Scientist: This site asks a binder to cover exposed hydrophobic side chains on a few strands while also suiting an aspartate-rich loop and a pair of arginines. The target is a DUF1918 domain-containing protein from Arthrobacter, and the binder is a helical minibinder of 94 residues.

Target sequence: MTSQQSALTDFSALERGQQITLRHHTGNQFSGVLEDRADDASVVWIRLDDGAGRRLFHHEDGYVVGG

Starting binder: MRLREIAEELRELARRIRAEGFSPQARAELIRIFRRAERVSPSLADEGYRIFRIVEELLRARRRGESEQAQRRLIDKIIKALEVLIRRIEREMA

Predicted structure:
Amino acid sequence: MTSQQSALTDFSALERGQQITLRHHTGNQFSGVLEDRADDASVVWIRLDDGAGRRLFHHEDGYVVGG
Amino acid sequence: MRLREIAEELRELARRIRAEGFSPQARAELIRIFRRAERVSPSLADEGYRIFRIVEELLRARRRGESEQAQRRLIDKIIKALEVLIRRIEREMA
Repeated sequence: MTSQQSALTDFSALERGQQITLRHHTGNQFSGVLEDRADDASVVWIRLDDGAGRRLFHHEDGYVVGG
Repeated sequence: MRLREIAEELRELARRIRAEGFSPQARAELIRIFRRAERVSPSLADEGYRIFRIVEELLRARRRGESEQAQRRLIDKIIKALEVLIRRIEREMA
């Protein structure tokens, strides 16, 4: 069973302060806390774990929210 | 010369914003540039976020129908923040 969700829909469901993991099909993965989201959910800003800083992710970058 | 390319792109973007105002195309370009910038220099991520917040303030002001003067003030803040960032990048290239 496979459930596909658009990345824009994924980002729009995120809440500030939520711990998330973003996974890319190439194997890249980032975890952290959602700090901010554009009002239209096109981008999110994640405070990465372990002091790795703030990172911008665009909904078209190919990352999916995982758990 | 990835930092040089970023500074050149930001300078061109600032010039277009000054000439034409802040458009959806300018927003898309800003996001594209900062996605590349933070991979090159993580310190640029904080500055990109600060500029993004001013952009979001401008968009909210437009949706609320705030005065042209209020919107122009926010556009000017974006341009100034871009110019500060460009000078910072140029110092890092030195």

Colleague: Binder helices 2 and 3 lie across the target's V43, W45 and L56, with charged residues reaching its D39, D40, R54 and R55. Every structure and outcome here is computed, with effects judged from a modelled interface, and none is measured.

Scientist: Take R to E at position 35, E to D at 38 and Y to L at 49. Binder R35 touches target L56 and H58 and pairs with D61, E38 holds target R55 and the L56 backbone, and Y49 meets target D36, W45 and R54. Where does this design stand against the starting one?

Colleague: Far behind in predicted binding, with no reliable placement on the target. Charge reversal near target D61 could hurt, but the three effects can't be separated. The start remains the current lead.

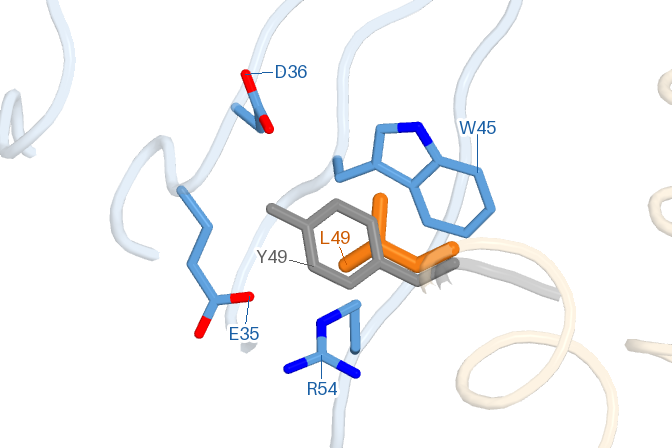
Y to L at position 49 is overlaid on the earlier pose, with the old side chain gray, the new one orange and target E35, D36, W45 and R54 blue. Only one of the repeated predictions is pictured each time, with dashes for its possible hydrogen bonds; a bond that most other predictions lack is treated as absent in the text.

Scientist: Next, Y to E at position 49 and R to H at 63, where the arginine forms a salt bridge with target D39. How does it bind compared with the current lead?

Colleague: Much more weakly, by prediction, and its pose is uncertain. An acid beside target D36 and a lost salt bridge are both plausible costs.

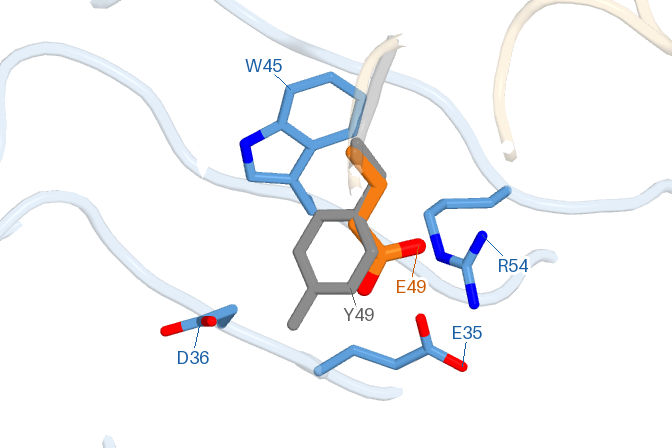
Y to E at position 49 is laid onto the earlier pose beside target E35, D36, W45 and R54.

Scientist: Consider Y to V at position 49 with E to Y at 56. Binder E56 rests on target A38 and hydrogen-bonds to the D39 backbone, despite that aspartate's like charge. Is binding enhanced?

Colleague: No, predicted binding is greatly diminished, with no dependable pose. Valine may cover target W45 poorly, or tyrosine may fit badly against the loop.

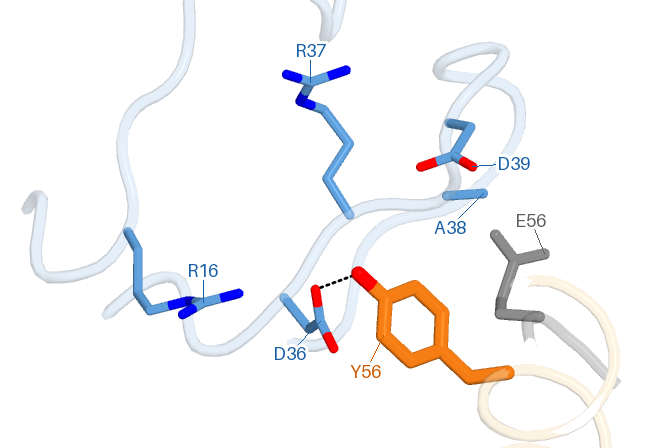
E to Y at position 56 appears with target R16, D36, R37, A38 and D39.

Scientist: Where does E to M at position 56, changing only that loop contact, place the design?

Colleague: Level with the current lead in the predictions, so it isn't kept. Methionine lies against target A38 and W45. New packing and less repulsion may offset the lost hydrogen bond.

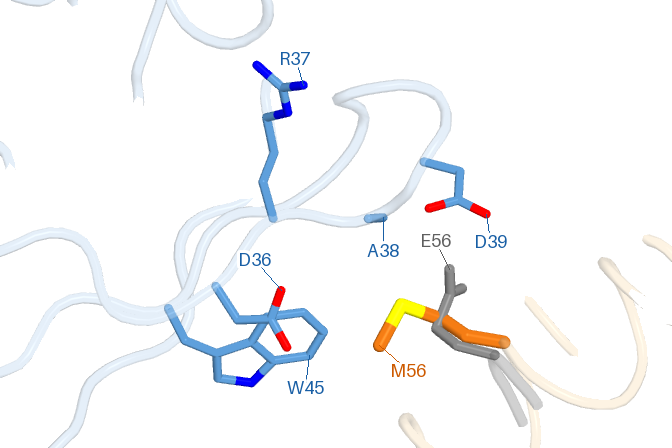
E to M at position 56 is shown near target A38, D39 and W45.

Scientist: Binder R39 sits near the like charge of target R55. Describe the binding with R to S at position 39.

Colleague: It is expected to bind much as the current lead does, and isn't adopted. Serine makes no lasting contact, while binder R53 now approaches target R16, so one repulsion may replace another.

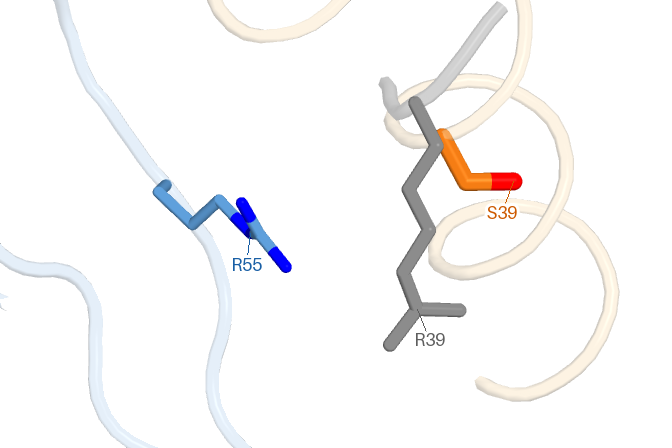
R to S at position 39 is shown with target R55.

Scientist: Now R to L at position 35, Y to F at 49 and E to L at 56, removing polar links to target D61, D36 and D39 respectively. Does that enhance binding?

Colleague: No, modelled binding is diminished, and the docking is too uncertain to read. Giving up these links together may cost more than hydrophobic packing returns.

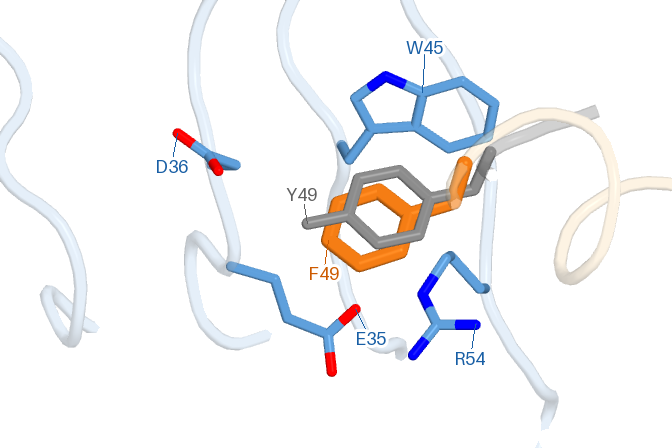
Y to F at position 49 appears among target E35, D36, W45 and R54.

Scientist: Take R to L at position 35, R to E at 39 and F to H at 52. The arginines sit by target D61 and R55, and F52 lies on target V43 and W45. Where does this stand?

Colleague: Far ahead in predicted binding, and all three mutations pass into the current lead. Binder L35 still touches target L56 and H58, and binder E39 has no stable partner. H52 hydrogen-bonds to target D36 and contacts A38 and W45. A ring that both packs and bonds plausibly suits this polar edge, and less positive charge near target R55 may help, but no mutation earns the credit alone.

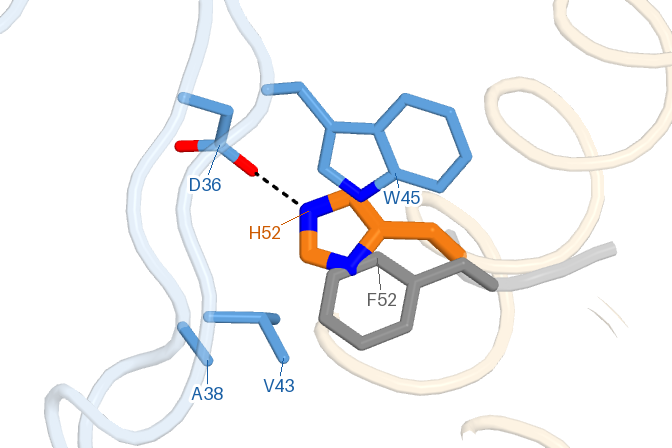
F to H at position 52 is shown with target D36, A38, V43 and W45.

Scientist: From there, R to N at position 27 and E to W at 56. Both face the target loop, where R27 pairs with D40 and hydrogen-bonds to S42. How does binding compare?

Colleague: It is predicted to be weaker. N27 loses those links, while W56 spreads over target D36, R37, A38 and W45. Binder H52 leaves target D36 and touches target L56, and Y49 takes over the D36 hydrogen bond. Either the lost anchor or this rearrangement could be responsible.

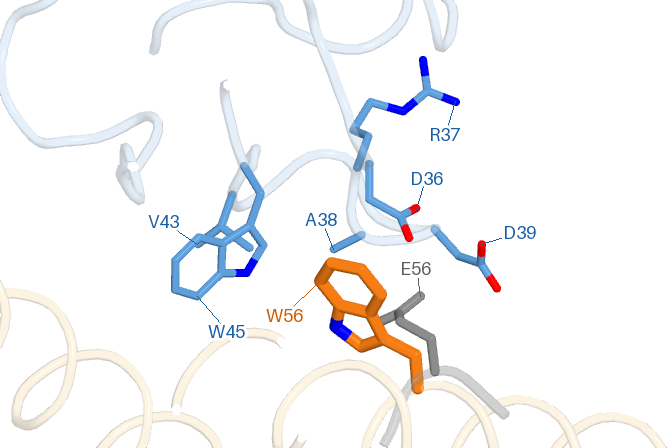
E to W at position 56 appears beside target D36, R37, A38 and W45.

Scientist: Is binding enhanced by R to H at position 27 with R to A at 63, replacing partners of target D40 and D39?

Colleague: No, it drops sharply in the prediction, and no clear pose emerges. The acidic loop probably needs long, positive side chains, and neither replacement is one.

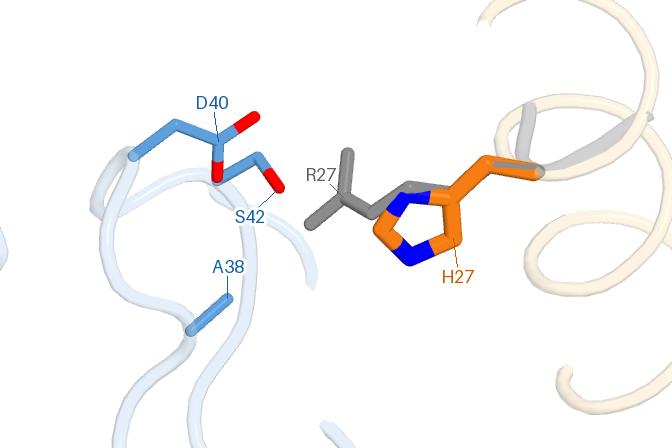
R to H at position 27 is overlaid on the earlier pose near target A38, D40 and S42.

Scientist: Then E to G at position 38 and E to I at 56. These glutamates bond to the backbone at target L56 and D39 respectively. Where does that leave the design?

Colleague: Far behind the current lead, as computed, without a trustworthy pose. Neither replacement offers a side-chain hydrogen bond, and glycine may also loosen helix 2.

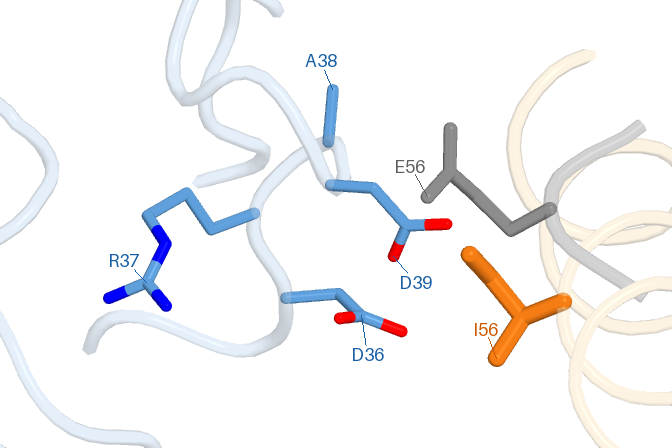
E to I at position 56 is shown with target D36, R37, A38 and D39.

Scientist: Consider I to L at position 31, D to Y at 46 and E to D at 56. Binder I31 touches target V43, D46 pairs with target R54, and E56 reaches the loop. How does this bind?

Colleague: Far more weakly, the model suggests, and its placement is unresolved. Altered packing, a missing salt bridge and a shorter reach could each contribute.

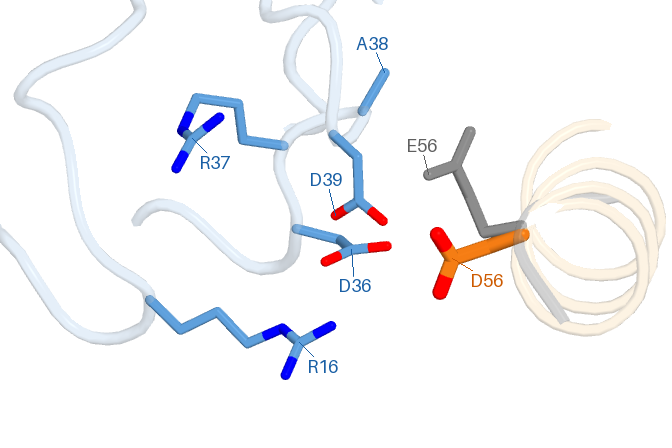
E to D at position 56 is laid onto the earlier pose by target R16, D36, R37, A38 and D39.

Scientist: In the current lead, E38 lies against target R55 and L56 and bonds to the latter's backbone. Does E to Q at position 38 enhance binding?

Colleague: Yes, predicted binding is enhanced, and Q38 joins the current lead. It keeps the hydrogen bond and packing at target L56. A neutral amide, able to donate as well as accept, may suit a backbone partner better, though the contacts alone don't explain the gain.

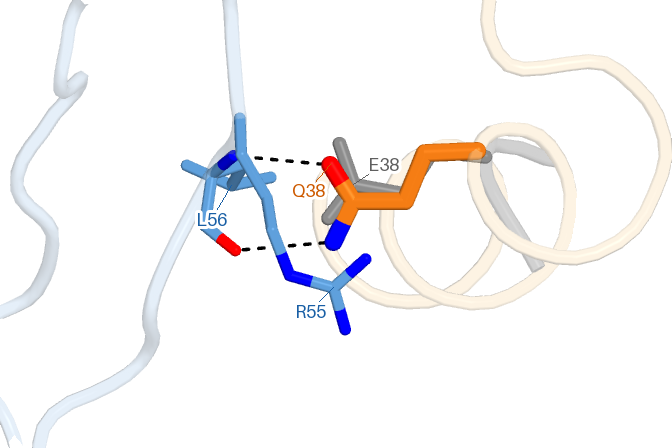
E to Q at position 38 appears with target R55 and L56.

Scientist: Next, A to R at position 45 and E to A at 56. Binder A45 sits against target R54, and E56 still holds the loop. Where does this design fall?

Colleague: Far behind in the predictions. R45 touches target R54 and R55, bringing like charges together. Binder A56 has no regular contact, and H52 loses target A38. Repulsion and a looser hold on the loop are both likely costs.

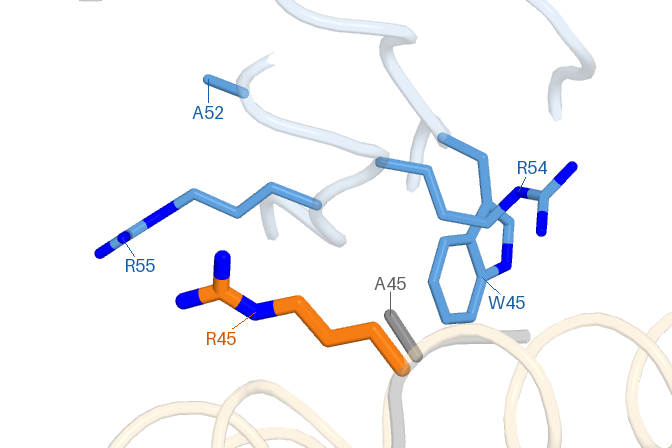
A to R at position 45 is shown among target W45, A52, R54 and R55.

Scientist: Describe the binding with R to P at position 27 and Q to S at 38, which replace the partners of target D40, S42 and L56.

Colleague: It is expected to be much weaker, with no settled binding mode. Proline removes the charge and may distort helix 2, while serine may be too short to reach the target backbone.

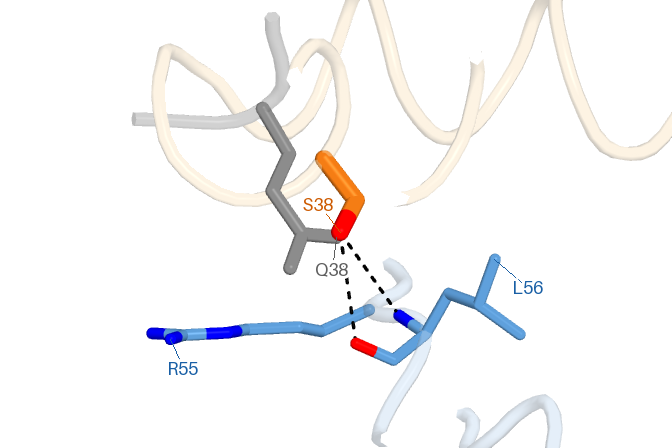
Q to S at position 38 appears beside target R55 and L56.

Scientist: Binder Y49 now covers target E35, D36, W45 and R54. Is binding enhanced by Y to L at position 49 alone?

Colleague: No, it is essentially unaltered in the model, so tyrosine stays. Leucine retains target W45 and R54, although binder H52 loses its bond to D36. Hydrophobic cover seems to be this position's main job, at least in this background.

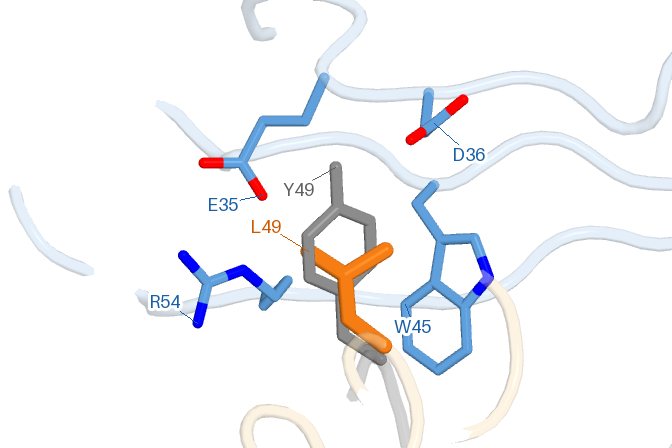
Y to L at position 49 is shown with target E35, D36, W45 and R54.

Scientist: Where does R to N at position 27 stand by itself, given the arginine's links to target D40 and S42?

Colleague: Behind the current lead in predicted binding. Asparagine makes no persistent contact, presumably lacking both reach and charge. Here the cost can be assigned to this one position.

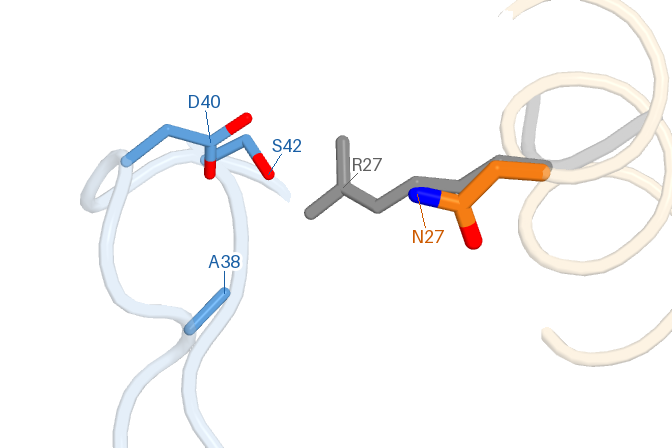
R to N at position 27 appears near target A38, D40 and S42.

Scientist: Binder H52 bonds to target D36 and touches A38 and W45. How does the design bind with H to Y at position 52?

Colleague: About as the current lead does, by prediction, so histidine stays. Tyrosine contacts target W45 and bonds to the A38 backbone. Binder Y49 gains a bond to target D36, and Q38 touches target R55. Meanwhile binder R27, R53 and E56 lose contacts with target S42, D36 and A38 respectively. The exchanges appear to cancel.

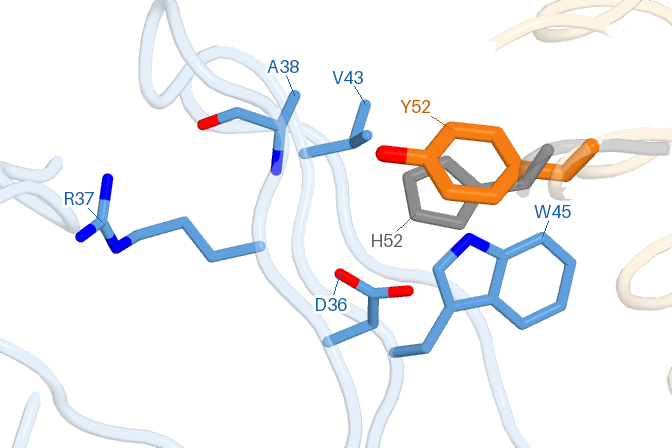
H to Y at position 52 is shown among target D36, R37, A38, V43 and W45.

Scientist: Does D to Y at position 46 alone, replacing the salt bridge partner of target R54, enhance binding?

Colleague: No, computed binding is diminished. Tyrosine rests against target R54 but cannot balance its charge, and binder R53 loses its salt bridge to target D36. Packing seems a poor substitute for charge pairing here.

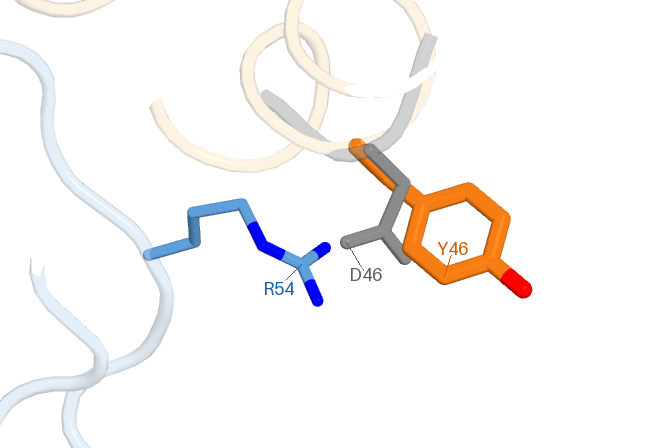
D to Y at position 46 appears with target R54.

Scientist: Take G to A at position 48 and R to Q at 88. Binder G48 only grazes target W45, and R88, on helix 4, has no consistent target contact. Where does this stand?

Colleague: Ahead in predicted binding, so both enter the current lead. A48 now sits against target W45, while Q88 remains without a partner. The added methyl may fill a gap and steady helix 3, though neither mutation is seen alone.

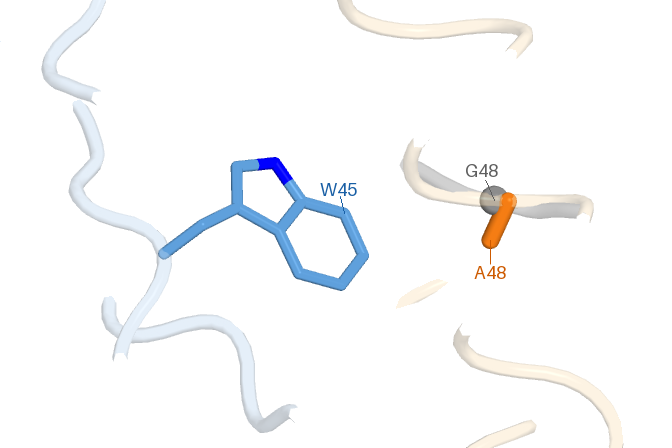
G to A at position 48 is shown beside target W45.

Scientist: Which design is best overall?

Colleague: That one, predicted to bind far better than the start, with a confidently modelled interface. It carries L35, Q38, E39, A48, H52 and Q88, and in this complex binder E39 forms a salt bridge with target R55.

Final binder: MRLREIAEELRELARRIRAEGFSPQARAELIRIFLRAQEVSPSLADEAYRIHRIVEELLRARRRGESEQAQRRLIDKIIKALEVLIRQIEREMA

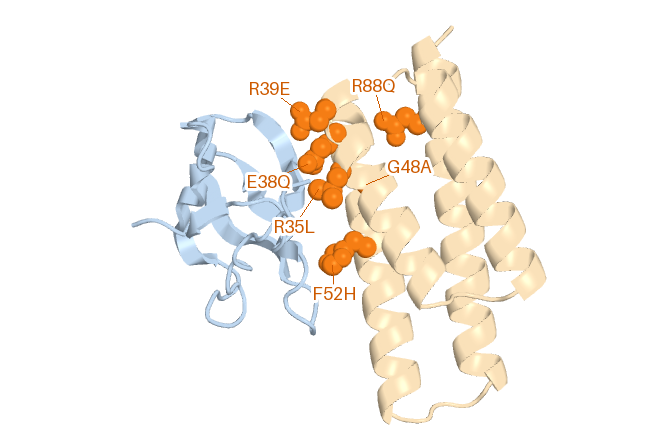
The whole final complex shows the target in pale blue, the binder in pale orange and side chains changed from the start as orange spheres.

Scientist: What does this target want from a binder?

Colleague: The predictions favor a closely packed center with complementary charges around it. Binder I31 and L35 cover target V43, L56 and H58, while positions 48, 49 and 52 gather around target W45. Alanine fits at 48, tyrosine or leucine at 49, and a hydrogen-bonding ring, histidine or tyrosine, at 52. At binder position 38, glutamine is favored over glutamate for bonding to the target backbone.

Around the edge, binder R27, R53, R60 and R63 meet the target's aspartates, and binder D46 and E39 meet its R54 and R55. Single mutations support R27 and D46 most directly, so the predictions favor keeping those charges. Less certainly, since the evidence comes from combined mutations, they argue against a positive charge at binder position 45, short side chains at 38 and the loss of R63. Binder position 56 tolerates methionine, but every combination that alters it fares worse, so glutamate remains the cautious choice.